# Mutating a minibinder against the NRDE protein

The starting design was an 85-residue minibinder that laid its third helix across a largely loop-built surface of the NRDE protein from Haloquadratum walsbyi. All structures and binding outcomes here were computed, and none was measured.

Target: MILIDVCTLTFAWRLFTDVPLVVAANRDESYDRPSDPPSVMDDTHHPAVLAPQDRRAGGTWMGYNAAGRFVGLTNRWASVSSHANADDDTTDDERRSRGQLVVDLLTERGPTNPKTAVENAVDRYTYNGFNLLIADVGWSDDRNPMAIMFEWDGTLQTTQIDPGVHVIVNVGMDDTHMNPEDTDRDAAAVTAQTENARRIRNQLSEHAHTAVTAGEWRSQAADTLRDHEFGVCVHNESQSFGTVSGSLITLHTDQKGSYYYADGPPCTTMFEHIEATLQSENDSPTV

Starting binder: SKLNDDEPDARIKRIRRSLYEIAKDVAAAGGGRYDEDDLRAALEQIFADADNSGMSLVDIIREYRRIWFYLTRLYYRLQREAENQ

This is the structural model for those sequences.
Amino acid sequence: MILIDVCTLTFAWRLFTDVPLVVAANRDESYDRPSDPPSVMDDTHHPAVLAPQDRRAGGTWMGYNAAGRFVGLTNRWASVSSHANADDDTTDDERRSRGQLVVDLLTERGPTNPKTAVENAVDRYTYNGFNLLIADVGWSDDRNPMAIMFEWDGTLQTTQIDPGVHVIVNVGMDDTHMNPEDTDRDAAAVTAQTENARRIRNQLSEHAHTAVTAGEWRSQAADTLRDHEFGVCVHNESQSFGTVSGSLITLHTDQKGSYYYADGPPCTTMFEHIEATLQSENDSPTV
Amino acid sequence: SKLNDDEPDARIKRIRRSLYEIAKDVAAAGGGRYDEDDLRAALEQIFADADNSGMSLVDIIREYRRIWFYLTRLYYRLQREAENQ
């Protein structure tokens, strides 16, 4: 039985003048699925990448690179029975893991334009359903700030992200969630996740009204995600699964990023700063 | 310690600079609907009012951030209109 990770990805886009992106995210997974804390991936890549690593499948679920690109992915609970050619049982050489897609986008393998890169990927390879955020914060002069949400279930939908507070869960983003009948989960689970996501977004939007700094909002987002009343710091001992890590990322206009990581459930695990420096090579050519 | 980036006075100066920058962007993207000099004059009046208000520096930062956020959302709307032309 492959446990489907329940990821909650919250972010503030263009709320703070010097910090265009703040991310706070929980990762739910089997306790038996090992991962490594964030580290710099292979310095021969351009641009350099800071991301955790999934040891079982390889790849990752989120991170950022030296060009100022953030990529983050959650599983999408889509029913794929109407797309027989996307059958999960196929083993052909065109199947590619979603964790590898995140690495492809962070290393900018292929087109630099995010929409073109994702369109080419889903045209070339077979992926299980995903929700995907790409946010470029504009660390190079030839790259305008943009944030785009992608939803894949056999068809690709894209949404340009407005400045504000956003919440991505397995069943969608913000006020747009899947109907239970379009998912591969019980209706009660879909409804609970939808309600939790809406309560989280409301709370973090209230904090956005009063926060003075991006760091304040980040701390309040971390507190919300560790608070069991919001339903996203999960402990399921009988099924050996739950929230196994937390991530806090900030990307600044001055080409600085920070990554704080909890290697365990955020309700009982302290976030620690990841000591890493990505070289800021704005003269690097694209692909 | 880091250079005084978190000090209220330094933060106010940075936000004022960012407000001028986004106002220029709004004017450029607005196709003549927003005059840069008018936006700049409005910001300067807001800054003068804040300087004379007796408000705490934290409340001033919060107010400037709200204005910056409003102008940033306006800029995104104008950019989308231009791309859909």

Along that helix, binder residues from Ile61 to Arg80 met three stretches of the target, around Leu15, Pro163 and Thr210. The binder's first helix added contacts with target Thr17 and Asp18. Each round mutated the baseline, meaning the best design so far, and was judged against it.

## Round 1: p.Tyr76His

Binder Tyr76, in helix 3, hydrogen-bonded to target Trp13 and Arg14 and rested against Arg14 and Pro163. The p.Tyr76His variant was predicted to engage the target far less strongly than the baseline did.

It could not be placed reliably and was dropped. Histidine may have been too short to replace tyrosine's combination of packing and hydrogen bonding.

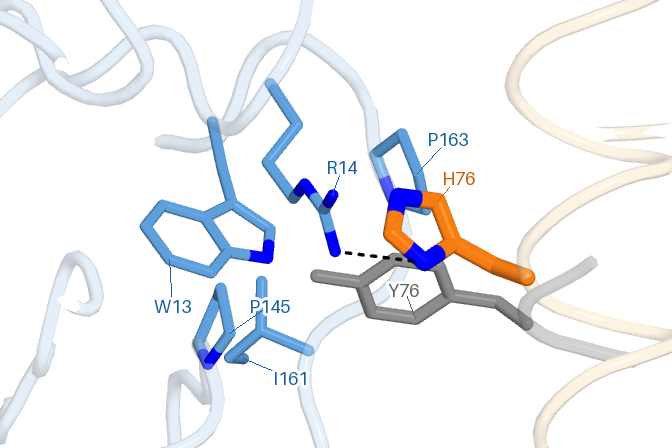
The p.Tyr76His site, with the old side chain gray, the new one orange, and target residues including Trp13, Arg14 and Pro163 blue. Only one of the repeated predictions is pictured each time, with dashes for its possible hydrogen bonds; the text counts only contacts that most of the models share.

## Round 2: p.Phe69Tyr

Binder Phe69, in helix 3, lay against target Leu15, Pro163 and Gly164. Following p.Phe69Tyr, modelled binding was about as strong as before.

Tyrosine kept those contacts and added a hydrogen bond to the Pro163 backbone, which perhaps only repaid the cost of taking its hydroxyl out of water. The baseline stood.

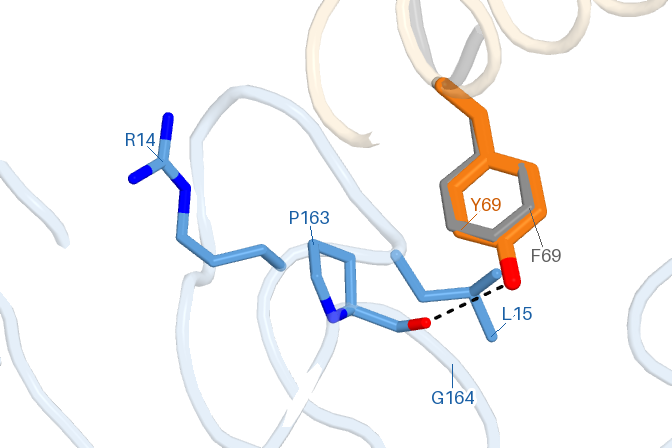
The p.Phe69Tyr site with target Arg14, Leu15, Pro163 and Gly164.

## Round 3: p.Arg14Glu/p.Trp68Tyr

The binder's own Arg14, in helix 1, formed a salt bridge with target Asp18, while its Trp68, in helix 3, covered target Arg14 through Thr17. The predicted binding outlook for this pair was strongly positive, and it became the baseline.

The binder shifted. Its Tyr68 kept contact with target Leu15 and Phe16 and hydrogen-bonded to Thr17, including the backbone, while its Glu14 settled against target Val212. Binder Arg11 gained a hydrogen bond to the target's Thr210 backbone, contact with Val212 and a salt bridge with Glu216. These gains plausibly outweighed the loss of binder Ser18's contact with target Thr17 and binder Arg62's with Thr210, though neither mutation could be credited alone.

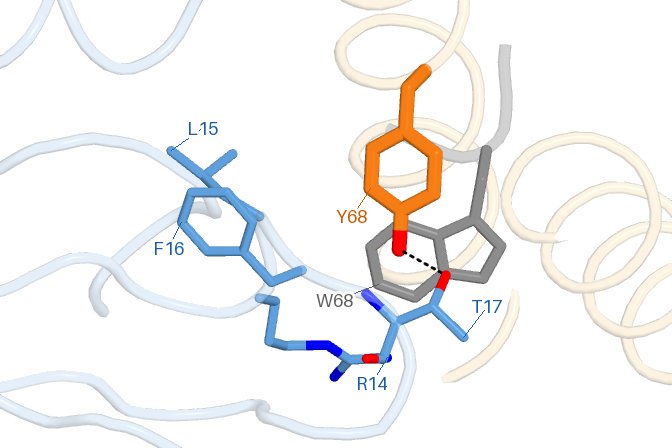
The p.Trp68Tyr site with target Arg14, Leu15, Phe16 and Thr17.

## Round 4: p.Tyr75Glu

Binder Tyr75, in helix 3, only grazed target Arg14. The p.Tyr75Glu variant was predicted to engage the target more strongly than the baseline did, and was carried forward.

Glu75 formed a salt bridge with that arginine, so a complementary charge probably served better than a loosely placed ring. Next door, binder Tyr76 gained a hydrogen bond to target Asp162, giving up its packing against Arg14 and a bond to the Ile161 backbone.

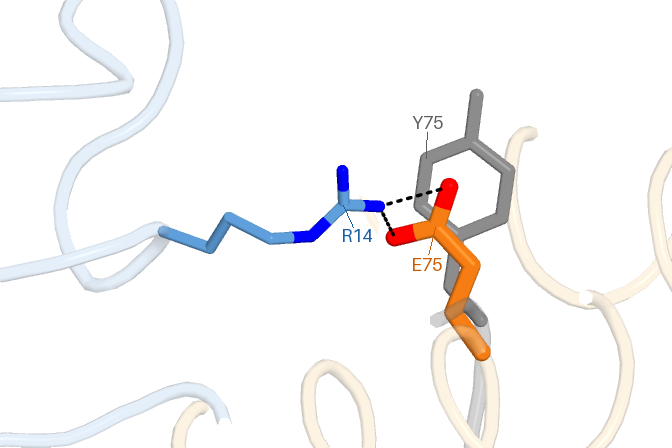
The p.Tyr75Glu site with target Arg14.

## Round 5: p.Arg73Gln

In the baseline, binder Arg73 in helix 3 made only glancing contact with target Pro163. Following p.Arg73Gln, modelled binding was much weaker, and the mutation was discarded.

Gln73 hydrogen-bonded to the Pro163 backbone, but the binder moved. Its Arg11 left target Thr210, Val212 and Glu216 for Asp18 and Thr213. That rearrangement may have cost more than the new bond supplied.

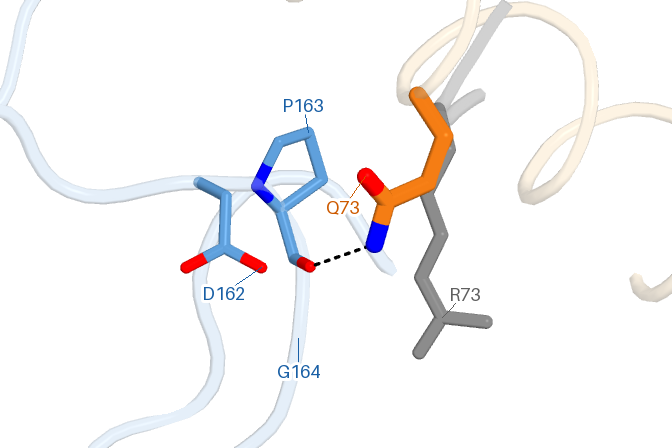
The p.Arg73Gln site with target Asp162, Pro163 and Gly164.

## Round 6: p.Arg73Gln/p.Arg80Gln

These two helix 3 arginines brushed target Pro163 and Gln160, respectively. The computed binding outlook for replacing both was strongly negative, so the baseline stayed.

The glutamines kept those faint contacts, yet the binder shifted and its Arg11 again lost its partners. Since p.Arg73Gln had done similar damage alone, it was the likelier cause.

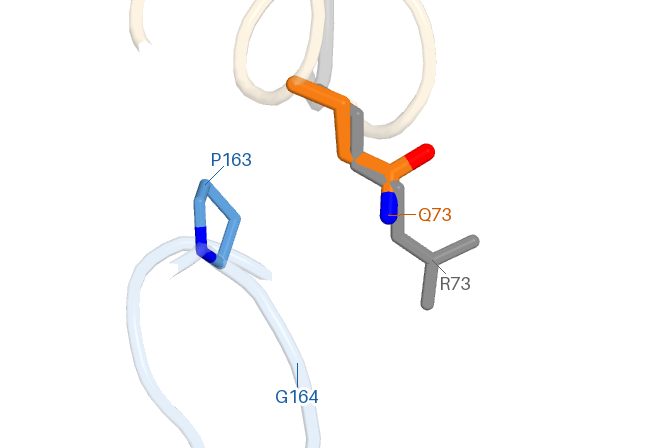
The p.Arg73Gln site with target Pro163 and Gly164.

## Round 7: p.Arg65Gln

Binder Arg65, in helix 3, hydrogen-bonded to the target backbone at Leu15, Ala208 and Ala211 and leaned on Phe16 and His209. The p.Arg65Gln variant was predicted to engage the target far less strongly than the baseline did, and was set aside.

In a shifted pose, Gln65 still met target Phe16 and bonded to the Thr17 backbone, while binder Arg11 lost its usual contacts. Arginine's length and multiple hydrogen-bond donors apparently tied two target segments together in a way glutamine could not.

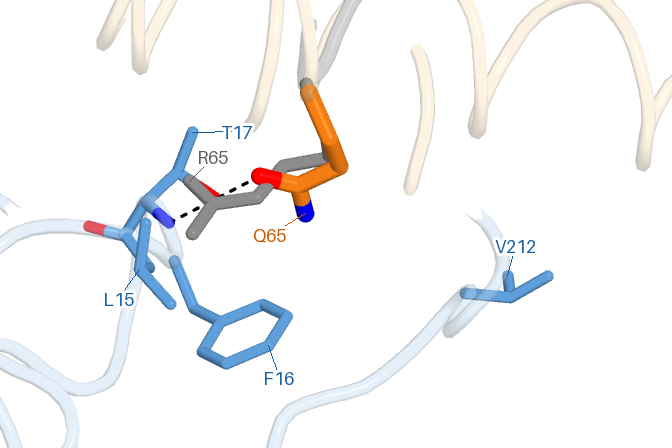
The p.Arg65Gln site with target Leu15, Phe16, Thr17 and Val212, the old binder overlaid on the new pose.

## Round 8: p.Arg62Glu

Binder Arg62, in helix 3, formed a salt bridge with target Glu206 in the baseline. Following p.Arg62Glu, the binder was expected to bind much more weakly.

No dependable bound arrangement emerged, and the mutation was not kept. Reversing the charge probably turned attraction to Glu206 into repulsion.

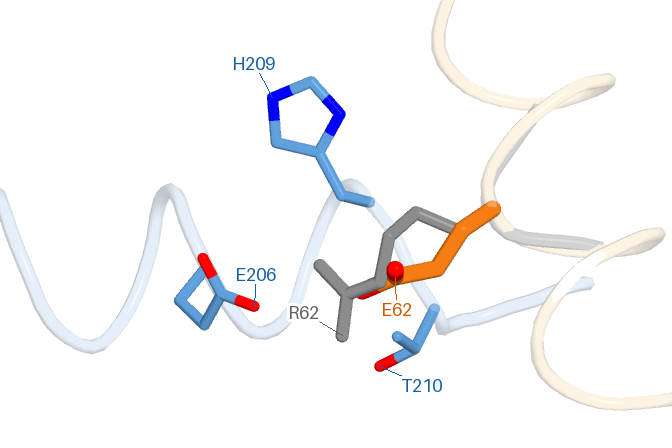
The p.Arg62Glu site with target Glu206, His209 and Thr210, the variant overlaid on the earlier pose.

## Round 9: p.Ile60Lys/p.Arg73Gln

In helix 3, binder Ile60 had no lasting contact with the target, and Arg73 skimmed target Pro163. The predicted binding outlook was strongly negative, leaving the baseline in place.

Lys60 found no regular partner, and Gln73 remained marginal. The binder moved, gaining some packing through its Tyr68 and Phe69 but losing its Arg11 contacts, a loss also seen with p.Arg73Gln alone.

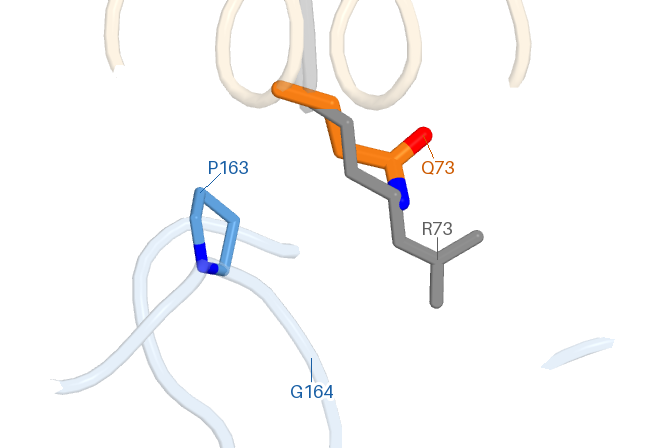
The p.Arg73Gln site beside target Pro163 and Gly164.

## Round 10: p.Arg66Leu/p.Arg73Gln

Binder Arg66 and Arg73, both in helix 3, lightly touched target His209 and Pro163, respectively. The double variant was predicted to engage the target far less strongly than the baseline did, and was dropped.

Leu66 sat more snugly against His209, while Gln73 only grazed Pro163. The added packing apparently could not offset another shift that pulled binder Arg11 from its partners.

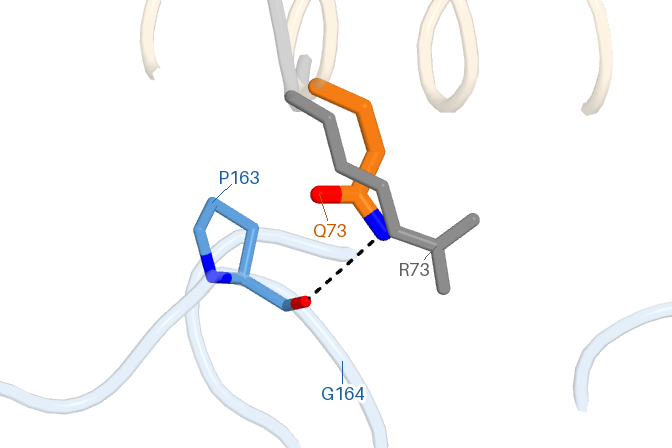
Target Pro163 and Gly164 near the p.Arg73Gln site.

## Round 11: p.Glu14Arg/p.Glu75Leu

Binder Glu14, in helix 1, rested on target Val212, and binder Glu75, in helix 3, paired with target Arg14. Following both mutations, modelled binding was much weaker, and neither was kept.

The variant had no trustworthy placement. Leucine could not preserve the salt bridge, and restoring arginine may have unsettled helix 1, but the two effects could not be separated.

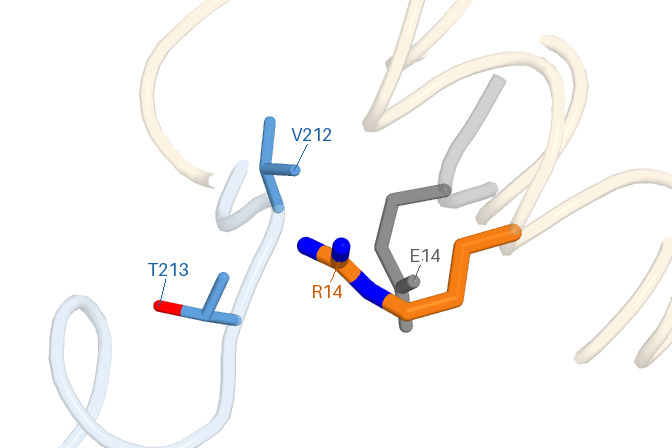
The p.Glu14Arg site with target Val212 and Thr213.

## Round 12: p.Lys2Asp/p.Arg73Gln

Binder Lys2, in the N-terminal loop, made no consistent target contact, and Arg73 just reached target Pro163. The computed binding outlook was strongly negative, and the baseline held.

Asp2 stayed unengaged, and Gln73 brushed target Asp162 and Pro163. Helix 1 gained contacts with target Thr17 as the pose changed and binder Arg11 lost its hold, again suggesting p.Arg73Gln as the cause.

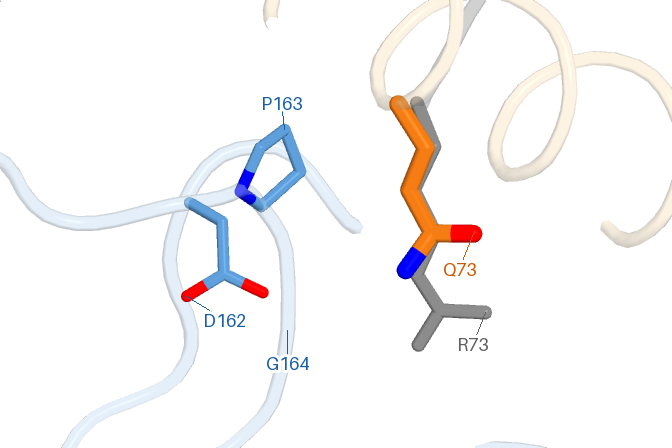
The p.Arg73Gln site beside target Asp162, Pro163 and Gly164.

## Round 13: p.Arg80Gln

Binder Arg80, late in helix 3, had only slight contact with target Gln160. The p.Arg80Gln variant was predicted to engage the target about as strongly as the baseline did, and was not adopted.

Gln80 touched Gln160 just as lightly. This position seemed to contribute little, supporting the reading of round 6.

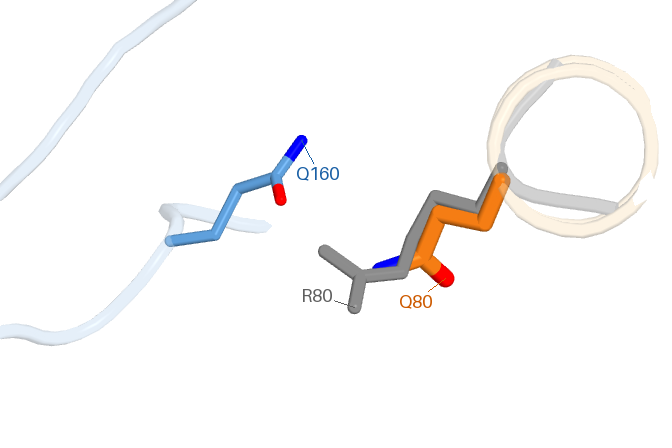
The p.Arg80Gln site with target Gln160.

## Round 14: p.Arg73Gly

This mutation removed the side chain of binder Arg73, which grazed target Pro163. Following p.Arg73Gly, modelled binding was about as strong as before, and the baseline was retained.

Gly73 made no persistent target contact, so the arginine itself appeared dispensable. The earlier losses therefore seemed specific to glutamine, though the local contacts did not explain why it moved the binder.

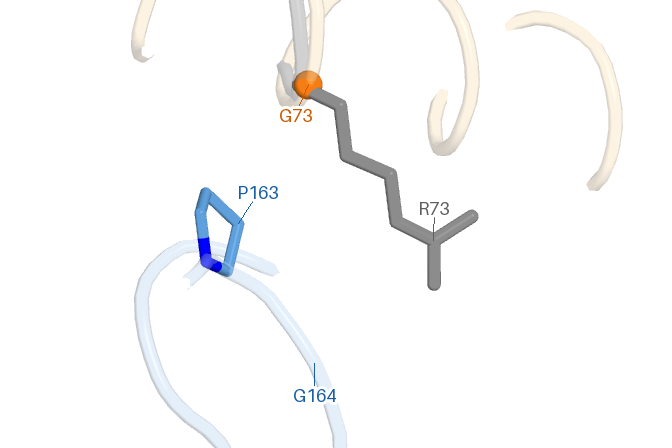
The p.Arg73Gly site with target Pro163 and Gly164.

## Round 15: p.Arg11Leu

Binder Arg11, in helix 1, bonded to the target's Thr210 backbone, lay against Val212 and paired with Glu216. The predicted binding outlook for p.Arg11Leu was strongly negative, and it was discarded.

Leu11 only skimmed target Val212 and Thr213. The binder shifted, also breaking the salt bridge from its Arg17 to target Asp18. Lacking arginine's charge and side-chain hydrogen bonds, leucine probably could not anchor helix 1.

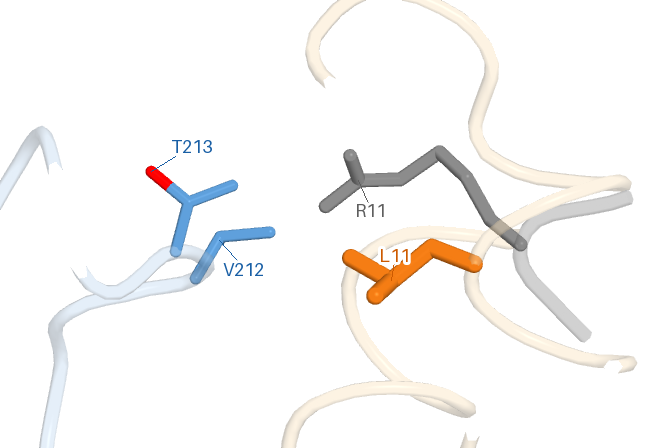
The p.Arg11Leu site with target Val212 and Thr213, the old binder overlaid on the new pose.

## The final design: p.Arg14Glu/p.Trp68Tyr/p.Tyr75Glu

The best design combined rounds 3 and 4. It was predicted to bind far more strongly than the start, with a confidently modelled interface.

Final binder: SKLNDDEPDARIKEIRRSLYEIAKDVAAAGGGRYDEDDLRAALEQIFADADNSGMSLVDIIREYRRIYFYLTRLEYRLQREAENQ

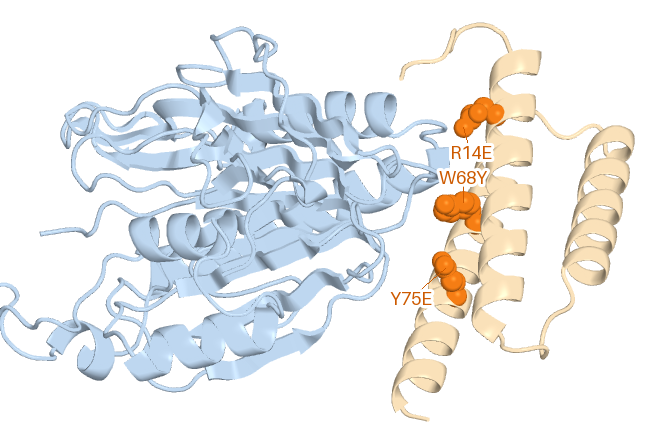
The whole final complex, with the target pale blue, the binder pale orange and side chains that differ from the start as orange spheres.

## What this target wants from a binder

The predictions favored three binder arginines: Arg65 to bridge target backbone segments, Arg62 to pair with target Glu206, and Arg11 to reach target Thr210, Val212 and Glu216. They also favored glutamate at binder position 75, facing target Arg14, and tyrosine at 76, beside target Asp162 and Pro163. Binder Glu14 and Tyr68 were favored as a pair, meeting target Val212 and Thr17, respectively.

Binder position 69 accepted phenylalanine or tyrosine in the starting design, and later 80 tolerated glutamine and 73 glycine. The predictions argued against glutamine at 65 or 73, histidine at 76, leucine at 11, a negative charge at 62, and arginine at 14 combined with leucine at 75. Once binder Arg11 had found its partners, no variant that displaced it made up the predicted loss with new contacts elsewhere.